Biochemist: The site on this DUF6948 domain-containing protein is mostly loops, with aromatic rings set among small polar groups and charges of both signs. How does a helical minibinder cover the rings while satisfying their polar neighbours? Here are the sequences.

Target: MSKITIDGVVYVPENEKPKNENGEIYSVVRTRSAGVFAGYVKERNGQEVILTEATRLWSWSGAFTLSQISIDGVQDPDNCKFALTVEEILLLEAIEIIPCTEKARKSITDVKKHEYKS

Starting binder: HDLEPTEAEIERMMRQNEPPKVVSDYLRRAVEQRLRELPNADEEDRARLAKILKQFEEYLQQAAGRPYSAEDIEVAREAVENLQGQLDFIAHQ

Structural biologist: Everything here, structures and outcomes alike, is computed, with no assay behind it. Each round edits the current lead and is compared with it. Edited positions always belong to the binder.

Biochemist: Take F89→L. On helix 4, F89 rests against target K81 and Y116, with a backbone hydrogen bond to the latter. Do the predictions make it worth synthesizing for tighter binding?

Structural biologist: Probably not; predicted binding looks unchanged, so the starting design stays. Leucine keeps only target K81, but the pose shifts and binder I52 reaches target F64. Gains elsewhere may offset the lost ring.

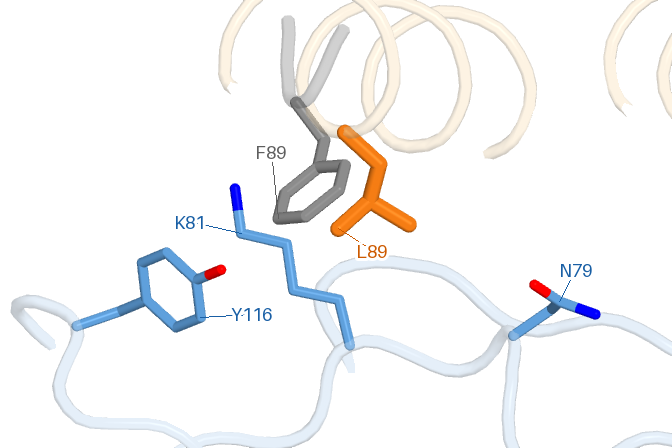
F89→L beside target N79, K81 and Y116, with the old side chain gray, the new one orange and target residues blue. Dashes in these pictures mark polar contacts in a single prediction; some don't hold up in repeat predictions, and the text doesn't count them.

Biochemist: E44, on helix 3, has no stable contact with the target. Is E44→Y likely to make the binder stickier?

Structural biologist: No, it is predicted to be far less sticky. Tyrosine finds no lasting partner either, yet the binder moves, its R48 leaving target N79 and its Q55 leaving target F64. Local contacts don't explain why.

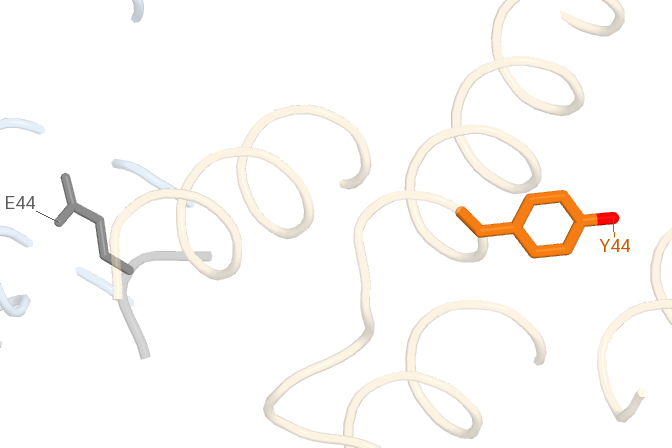
E44→Y, with the old binder laid onto the new pose and no target residue near enough to draw.

Biochemist: In R48→M/E78→A/G85→A, R48 on helix 3 hydrogen-bonds to target N79. On helix 4, E78 lies against target R30 and L66, bonding to the L66 backbone, and G85 grazes target W58, S59 and Y116. Does this weaken the modelled interaction?

Structural biologist: Yes, severely, and the variant has no reliable placement on the target. Removing two hydrogen-bonding side chains could be responsible, but the three edits can't be separated.

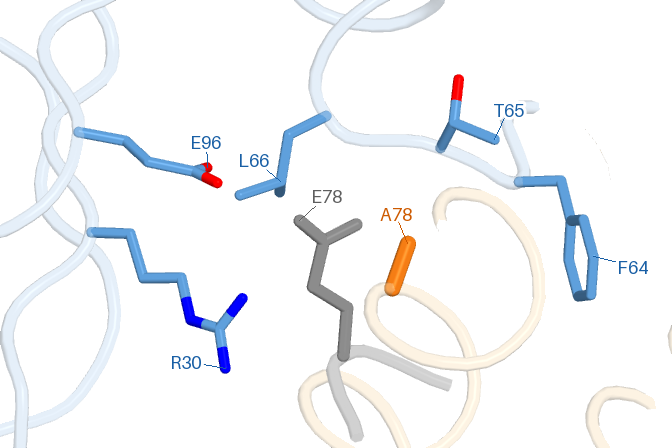
E78→A with target R30, F64, T65, L66 and E96.

Biochemist: V75, on helix 4, sits against target F64 and T65. Is V75→F predicted to bind more strongly?

Structural biologist: No, it appears to bind far more weakly, again without a trustworthy pose. My inference is that valine already fills the space and a phenyl ring won't fit.

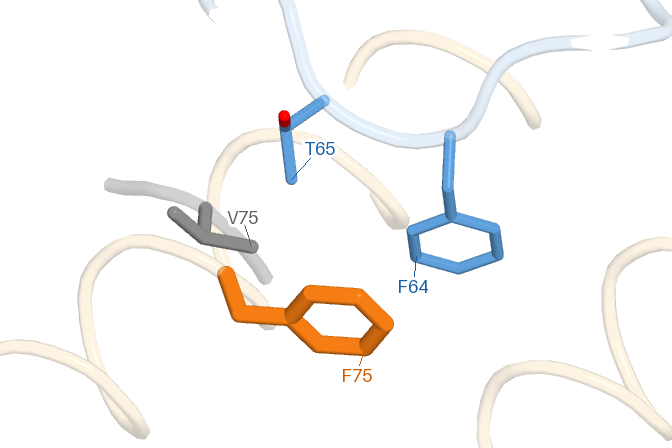
V75→F with target F64 and T65.

Biochemist: Rank Q55→I/G85→K/F89→Y against the current lead. Q55, on helix 3, touches target F64, G85 skims the target's W58 loop, and F89 meets target K81 and Y116.

Structural biologist: The current lead is predicted to bind far more strongly, and the variant's position is uncertain. Lysine may be crowded where glycine fitted, though any of these edits could contribute.

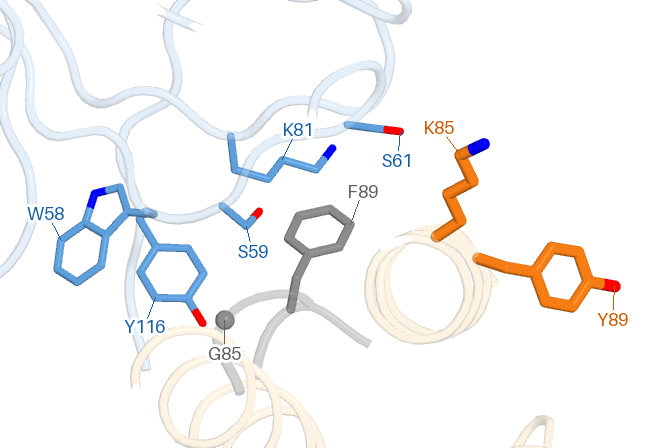
F89→Y and G85→K, laid onto the earlier design's pose, with target W58, S59, S61, K81 and Y116.

Biochemist: E78→D shortens the acid that touches target R30 and L66 and lies near target E96. Is it worth making, going by the predictions?

Structural biologist: Yes, predicted binding improves greatly, and it becomes the current lead. Aspartate keeps the backbone bond to target L66, forms a salt bridge with R30 and adds packing against T65. Binder E81 now reaches target W60, while binder D88 pairs with target R56 and touches W58. One methylene fewer seems to position the carboxylate better and let helix 4 settle along the site.

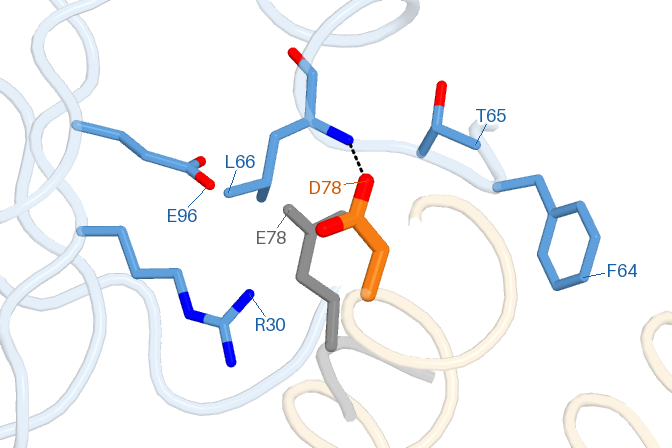
E78→D with target R30, F64, T65, L66 and E96.

Biochemist: Next is P19→S/D78→E/A79→E. P19 is in a loop with no regular target contact, D78 bridges to target R30, and A79 on helix 4 touches target F64. Is it likely stickier?

Structural biologist: No, likely far less sticky. S19 finds no partner and E79 still touches target F64, but E78 lacks both the salt bridge and the bond to target L66. Undoing the aspartate probably contributes, and a charge beside the ring may add to the cost.

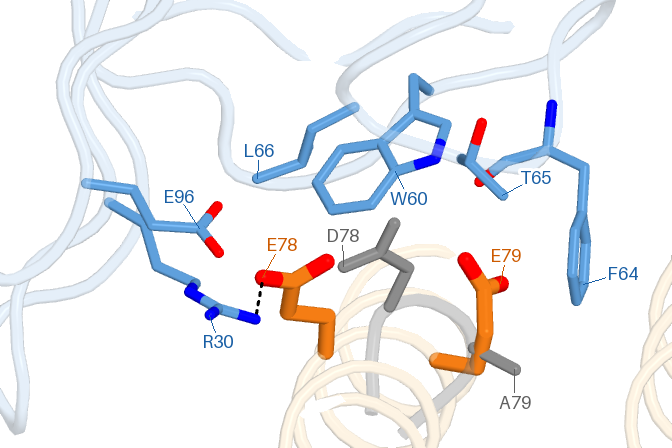
D78→E and A79→E with target R30, W60, F64, T65, L66 and E96.

Biochemist: What about E74→K/R77→Q/Q93→A? On helix 4, E74 is near the like-charged target E96 and R77 leans on target R30. The terminal Q93 brushes target K117. Does the predicted interaction weaken?

Structural biologist: Yes, it weakens. K74 gains a salt bridge with target E96, Q77 makes a backbone hydrogen bond with target R30, and A93 has no steady partner. However, binder N82 loses its bond to target S59, and binder F89 leaves target H114. An attractive new charge pair apparently needn't improve the whole interface.

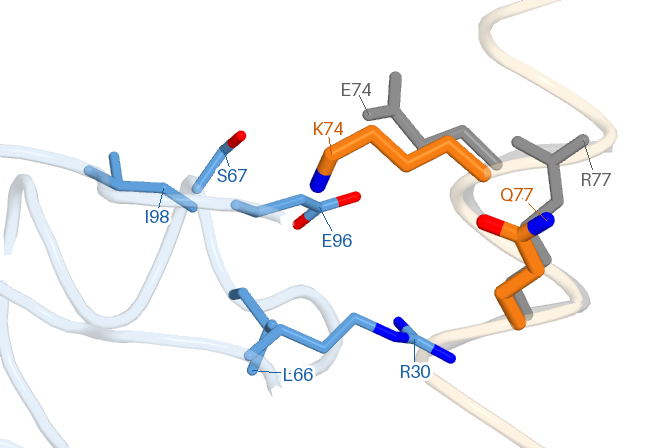
E74→K and R77→Q with target R30, L66, S67, E96 and I98.

Biochemist: E81→D/D88→N/F89→H all fall on helix 4. E81 pairs with target R30 and covers V36 and W60, D88 pairs with target R56 and touches W58, and F89 contacts target W58, K81, H114 and Y116. Is stronger binding predicted?

Structural biologist: No, predicted binding is much weaker. D81 keeps its salt bridge but loses the packing, N88 gives up both partners, and H89 retains only target K81. Together they uncover much of the aromatic surface, which plausibly explains the drop.

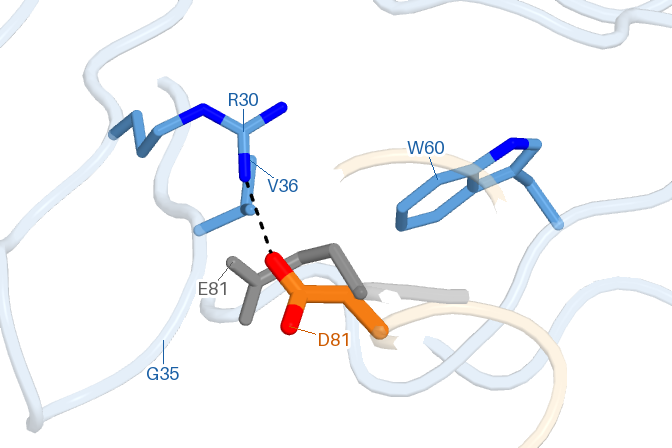
E81→D with target R30, G35, V36 and W60.

Biochemist: N82, on helix 4, hydrogen-bonds to target S59 and the backbone of W60, and lies against W60. How does N82→E rank?

Structural biologist: The current lead appears far stronger in the prediction. Glutamate actually adds local contacts with both target residues, but binder R48 loses target N79 and binder K51 loses target D76. Burying a longer, charged side chain here may cost more than its hydrogen bonds repay.

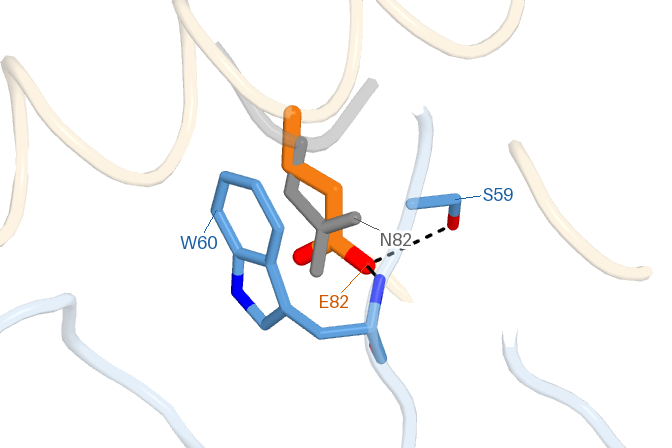
N82→E with target S59 and W60.

Biochemist: K51, on helix 3, has that salt bridge with target D76 and a hydrogen bond to target S61. Would the predictions justify synthesizing K51→R?

Structural biologist: Probably not; predicted binding is about level, so lysine stays. Arginine loses both interactions and only skims target S61 and N79. Those bonds may contribute little overall, perhaps because water competes for them.

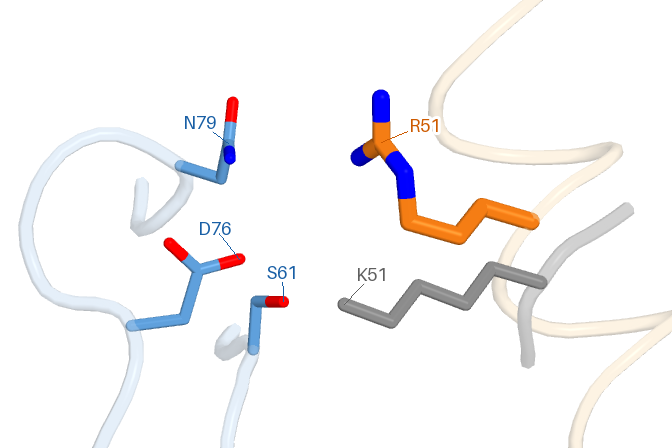
K51→R with target S61, D76 and N79.

Biochemist: Consider E7→K/R48→F/N82→R. E7, on helix 1, pairs with target R30. R48 bonds to target N79 and lies against the like-charged target K81, while N82 holds target S59 and W60. Likely stickier?

Structural biologist: No, likely less sticky. K7 loses its partner, F48 rests on target N79, and R82 stays with target S59 and W60, while binder Q55 slips off target F64. Another long, charged residue at 82 could be the trouble, but so could the lost salt bridge.

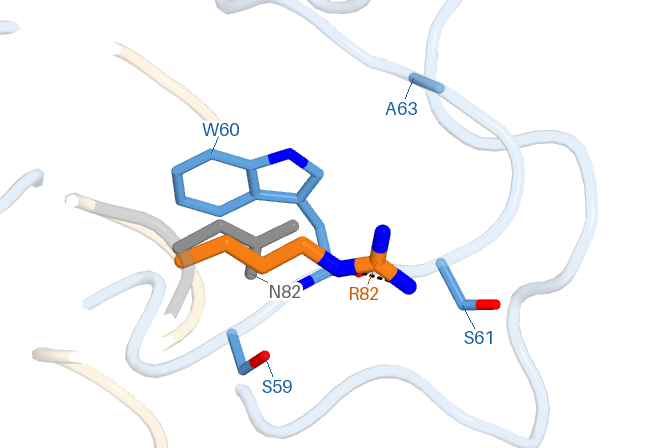
N82→R with target S59, W60, S61 and A63.

Biochemist: Now S24→A/R48→F/H92→Q. S24, on helix 2, has no stable target contact, R48 sits by target N79 and K81, and H92 on helix 4 grazes target W58, Y116 and K117. Does this weaken the modelled interaction?

Structural biologist: No, it is predicted to tighten, and this becomes the current lead. A24 still has no partner, F48 now lies against target S59 and W60, and Q92 settles on target W58 and Y116. More aromatic coverage and one less cation beside target K81 could both help. F48 was also in the previous round, so its value may depend on the accompanying edits.

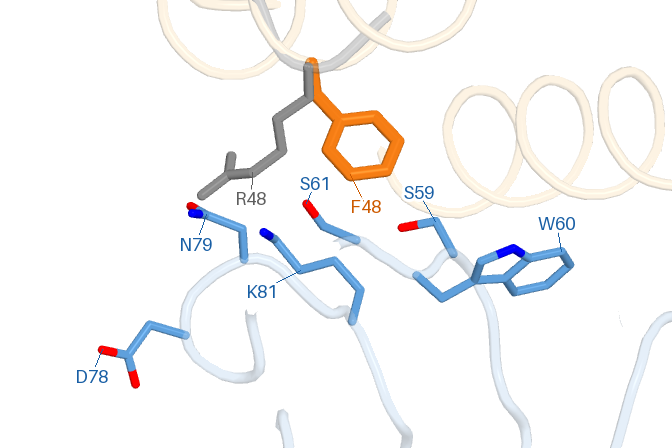
R48→F with target S59, W60, S61, D78, N79 and K81.

Biochemist: Take D78→E alone. D78 pairs with target R30, touches T65 and L66, and bonds to the L66 backbone. Is the variant predicted to bind more strongly?

Structural biologist: No, it appears to bind more weakly. Glutamate keeps target L66 but loses R30 and T65. Binder E74 picks up target R30, while binder E81 and D88 lose their salt bridges. With the charge unchanged, this supports side-chain length as what matters at 78.

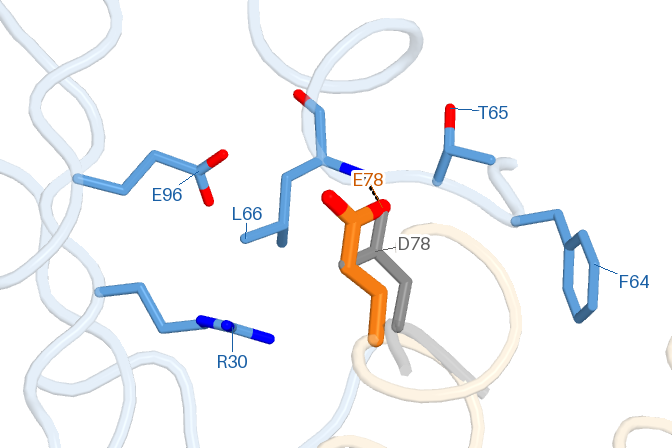
D78→E with target R30, F64, T65, L66 and E96.

Biochemist: Rank Y59→K/A79→Q/E81→Q. Y59, on helix 3, rests on target F64, which A79 now only brushes. E81 pairs with target R30 and covers V36 and W60.

Structural biologist: The variant is predicted to be stronger and takes over as the current lead. K59 still touches target F64, while Q79 lies against it and hydrogen-bonds to its backbone. Q81 gives up the salt bridge but keeps the packing, and binder E74 gains target T65 and S67. Neutral amides may suit these ring-lined positions, though no edit is isolated.

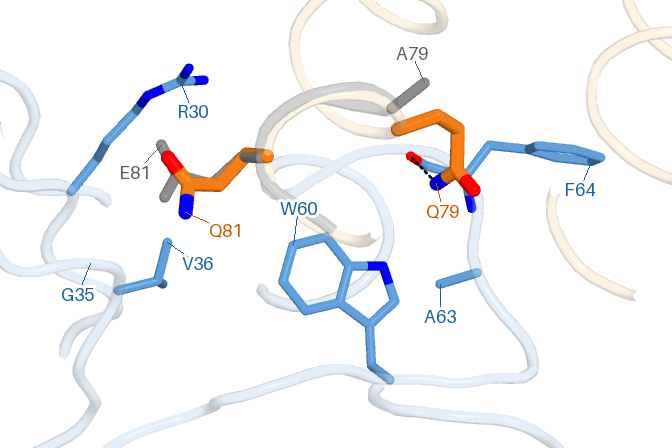
E81→Q and A79→Q with target R30, G35, V36, W60, A63 and F64.

Biochemist: In E7→R/Q33→E/K51→R, E7 pairs with target R30, Q33 on helix 2 has no steady partner, and K51 holds target S61 and D76. Worth making, on the predictions?

Structural biologist: Probably not; predicted binding looks unchanged, and the current lead stands. R7 and E33 make no lasting contacts, and R51 again just grazes target S61 and N79. Both lost salt bridges seem dispensable here.

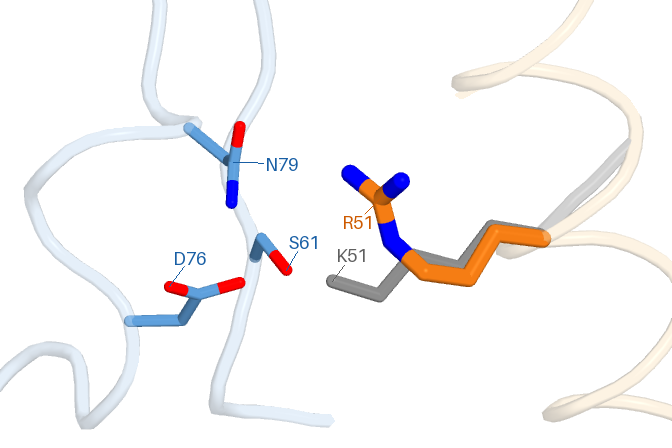
K51→R with target S61, D76 and N79.

Biochemist: F48 lies against target S59 and W60. Is F48→W likely to make the binder stickier?

Structural biologist: No, likely unchanged, so phenylalanine stays. Tryptophan keeps target S59 and trades contact with W60 for a hydrogen bond to the target's N79 backbone. Binder K51 also loses target S61, and the changes seem to cancel.

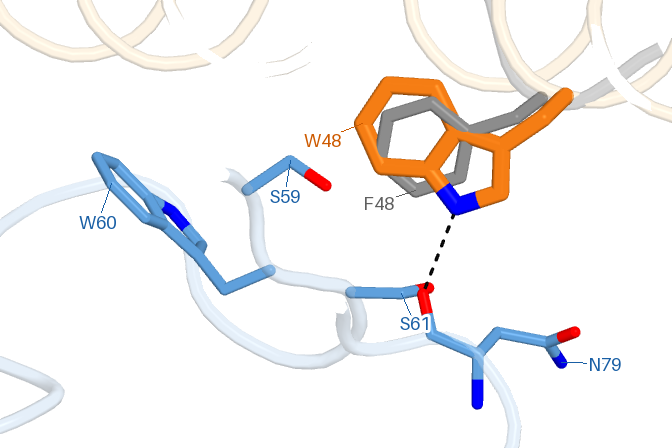
F48→W with target S59, W60, S61 and N79.

Biochemist: Which design comes out best overall?

Structural biologist: The one carrying S24→A/R48→F/Y59→K/E78→D/A79→Q/E81→Q/H92→Q. It is predicted to bind far better than the start, with a confidently modelled interface.

Final binder: HDLEPTEAEIERMMRQNEPPKVVADYLRRAVEQRLRELPNADEEDRAFLAKILKQFEEKLQQAAGRPYSAEDIEVARDQVQNLQGQLDFIAQQ

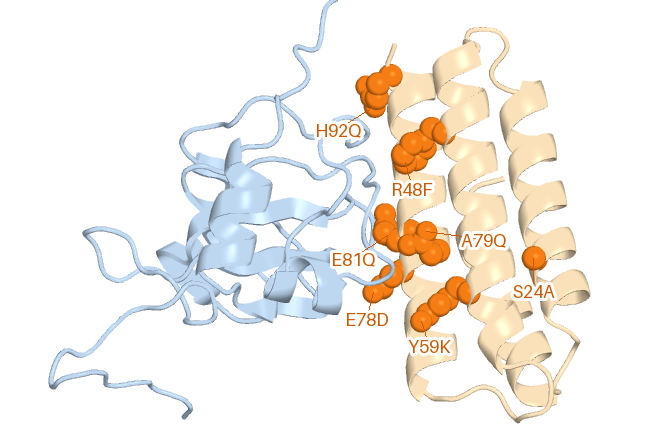
The final complex, with the target pale blue, the binder pale orange and side chains that differ from the start as orange spheres.

Biochemist: So what does this target want from a binder?

Structural biologist: The predictions favor helix 4 lying along the site, supported by helix 3. The clearest preference is a short acid at binder 78, pairing with target R30 and bonding to the L66 backbone. Around target F64 they favor compact V75, accompanied by Q55, K59 and Q79. Around target W60 they favor neutral N82, with Q81 and an aromatic residue at 48. Binder D88 pairs with target R56 and joins F89 and Q92 in covering target W58. Apart from 75, 78 and 82, these choices rest on grouped edits or modelled contacts, and binder positions 7 and 51 look tolerant.

The predictions argue against glutamate at 78, a bulky ring at 75, long charged residues at 82 and, for unclear reasons, tyrosine at 44. Enlarging G85 is suspect too, though only from grouped edits. Overall, they favor side chains sized to cover the target's rings and reach its backbone over simply adding bulk or salt bridges.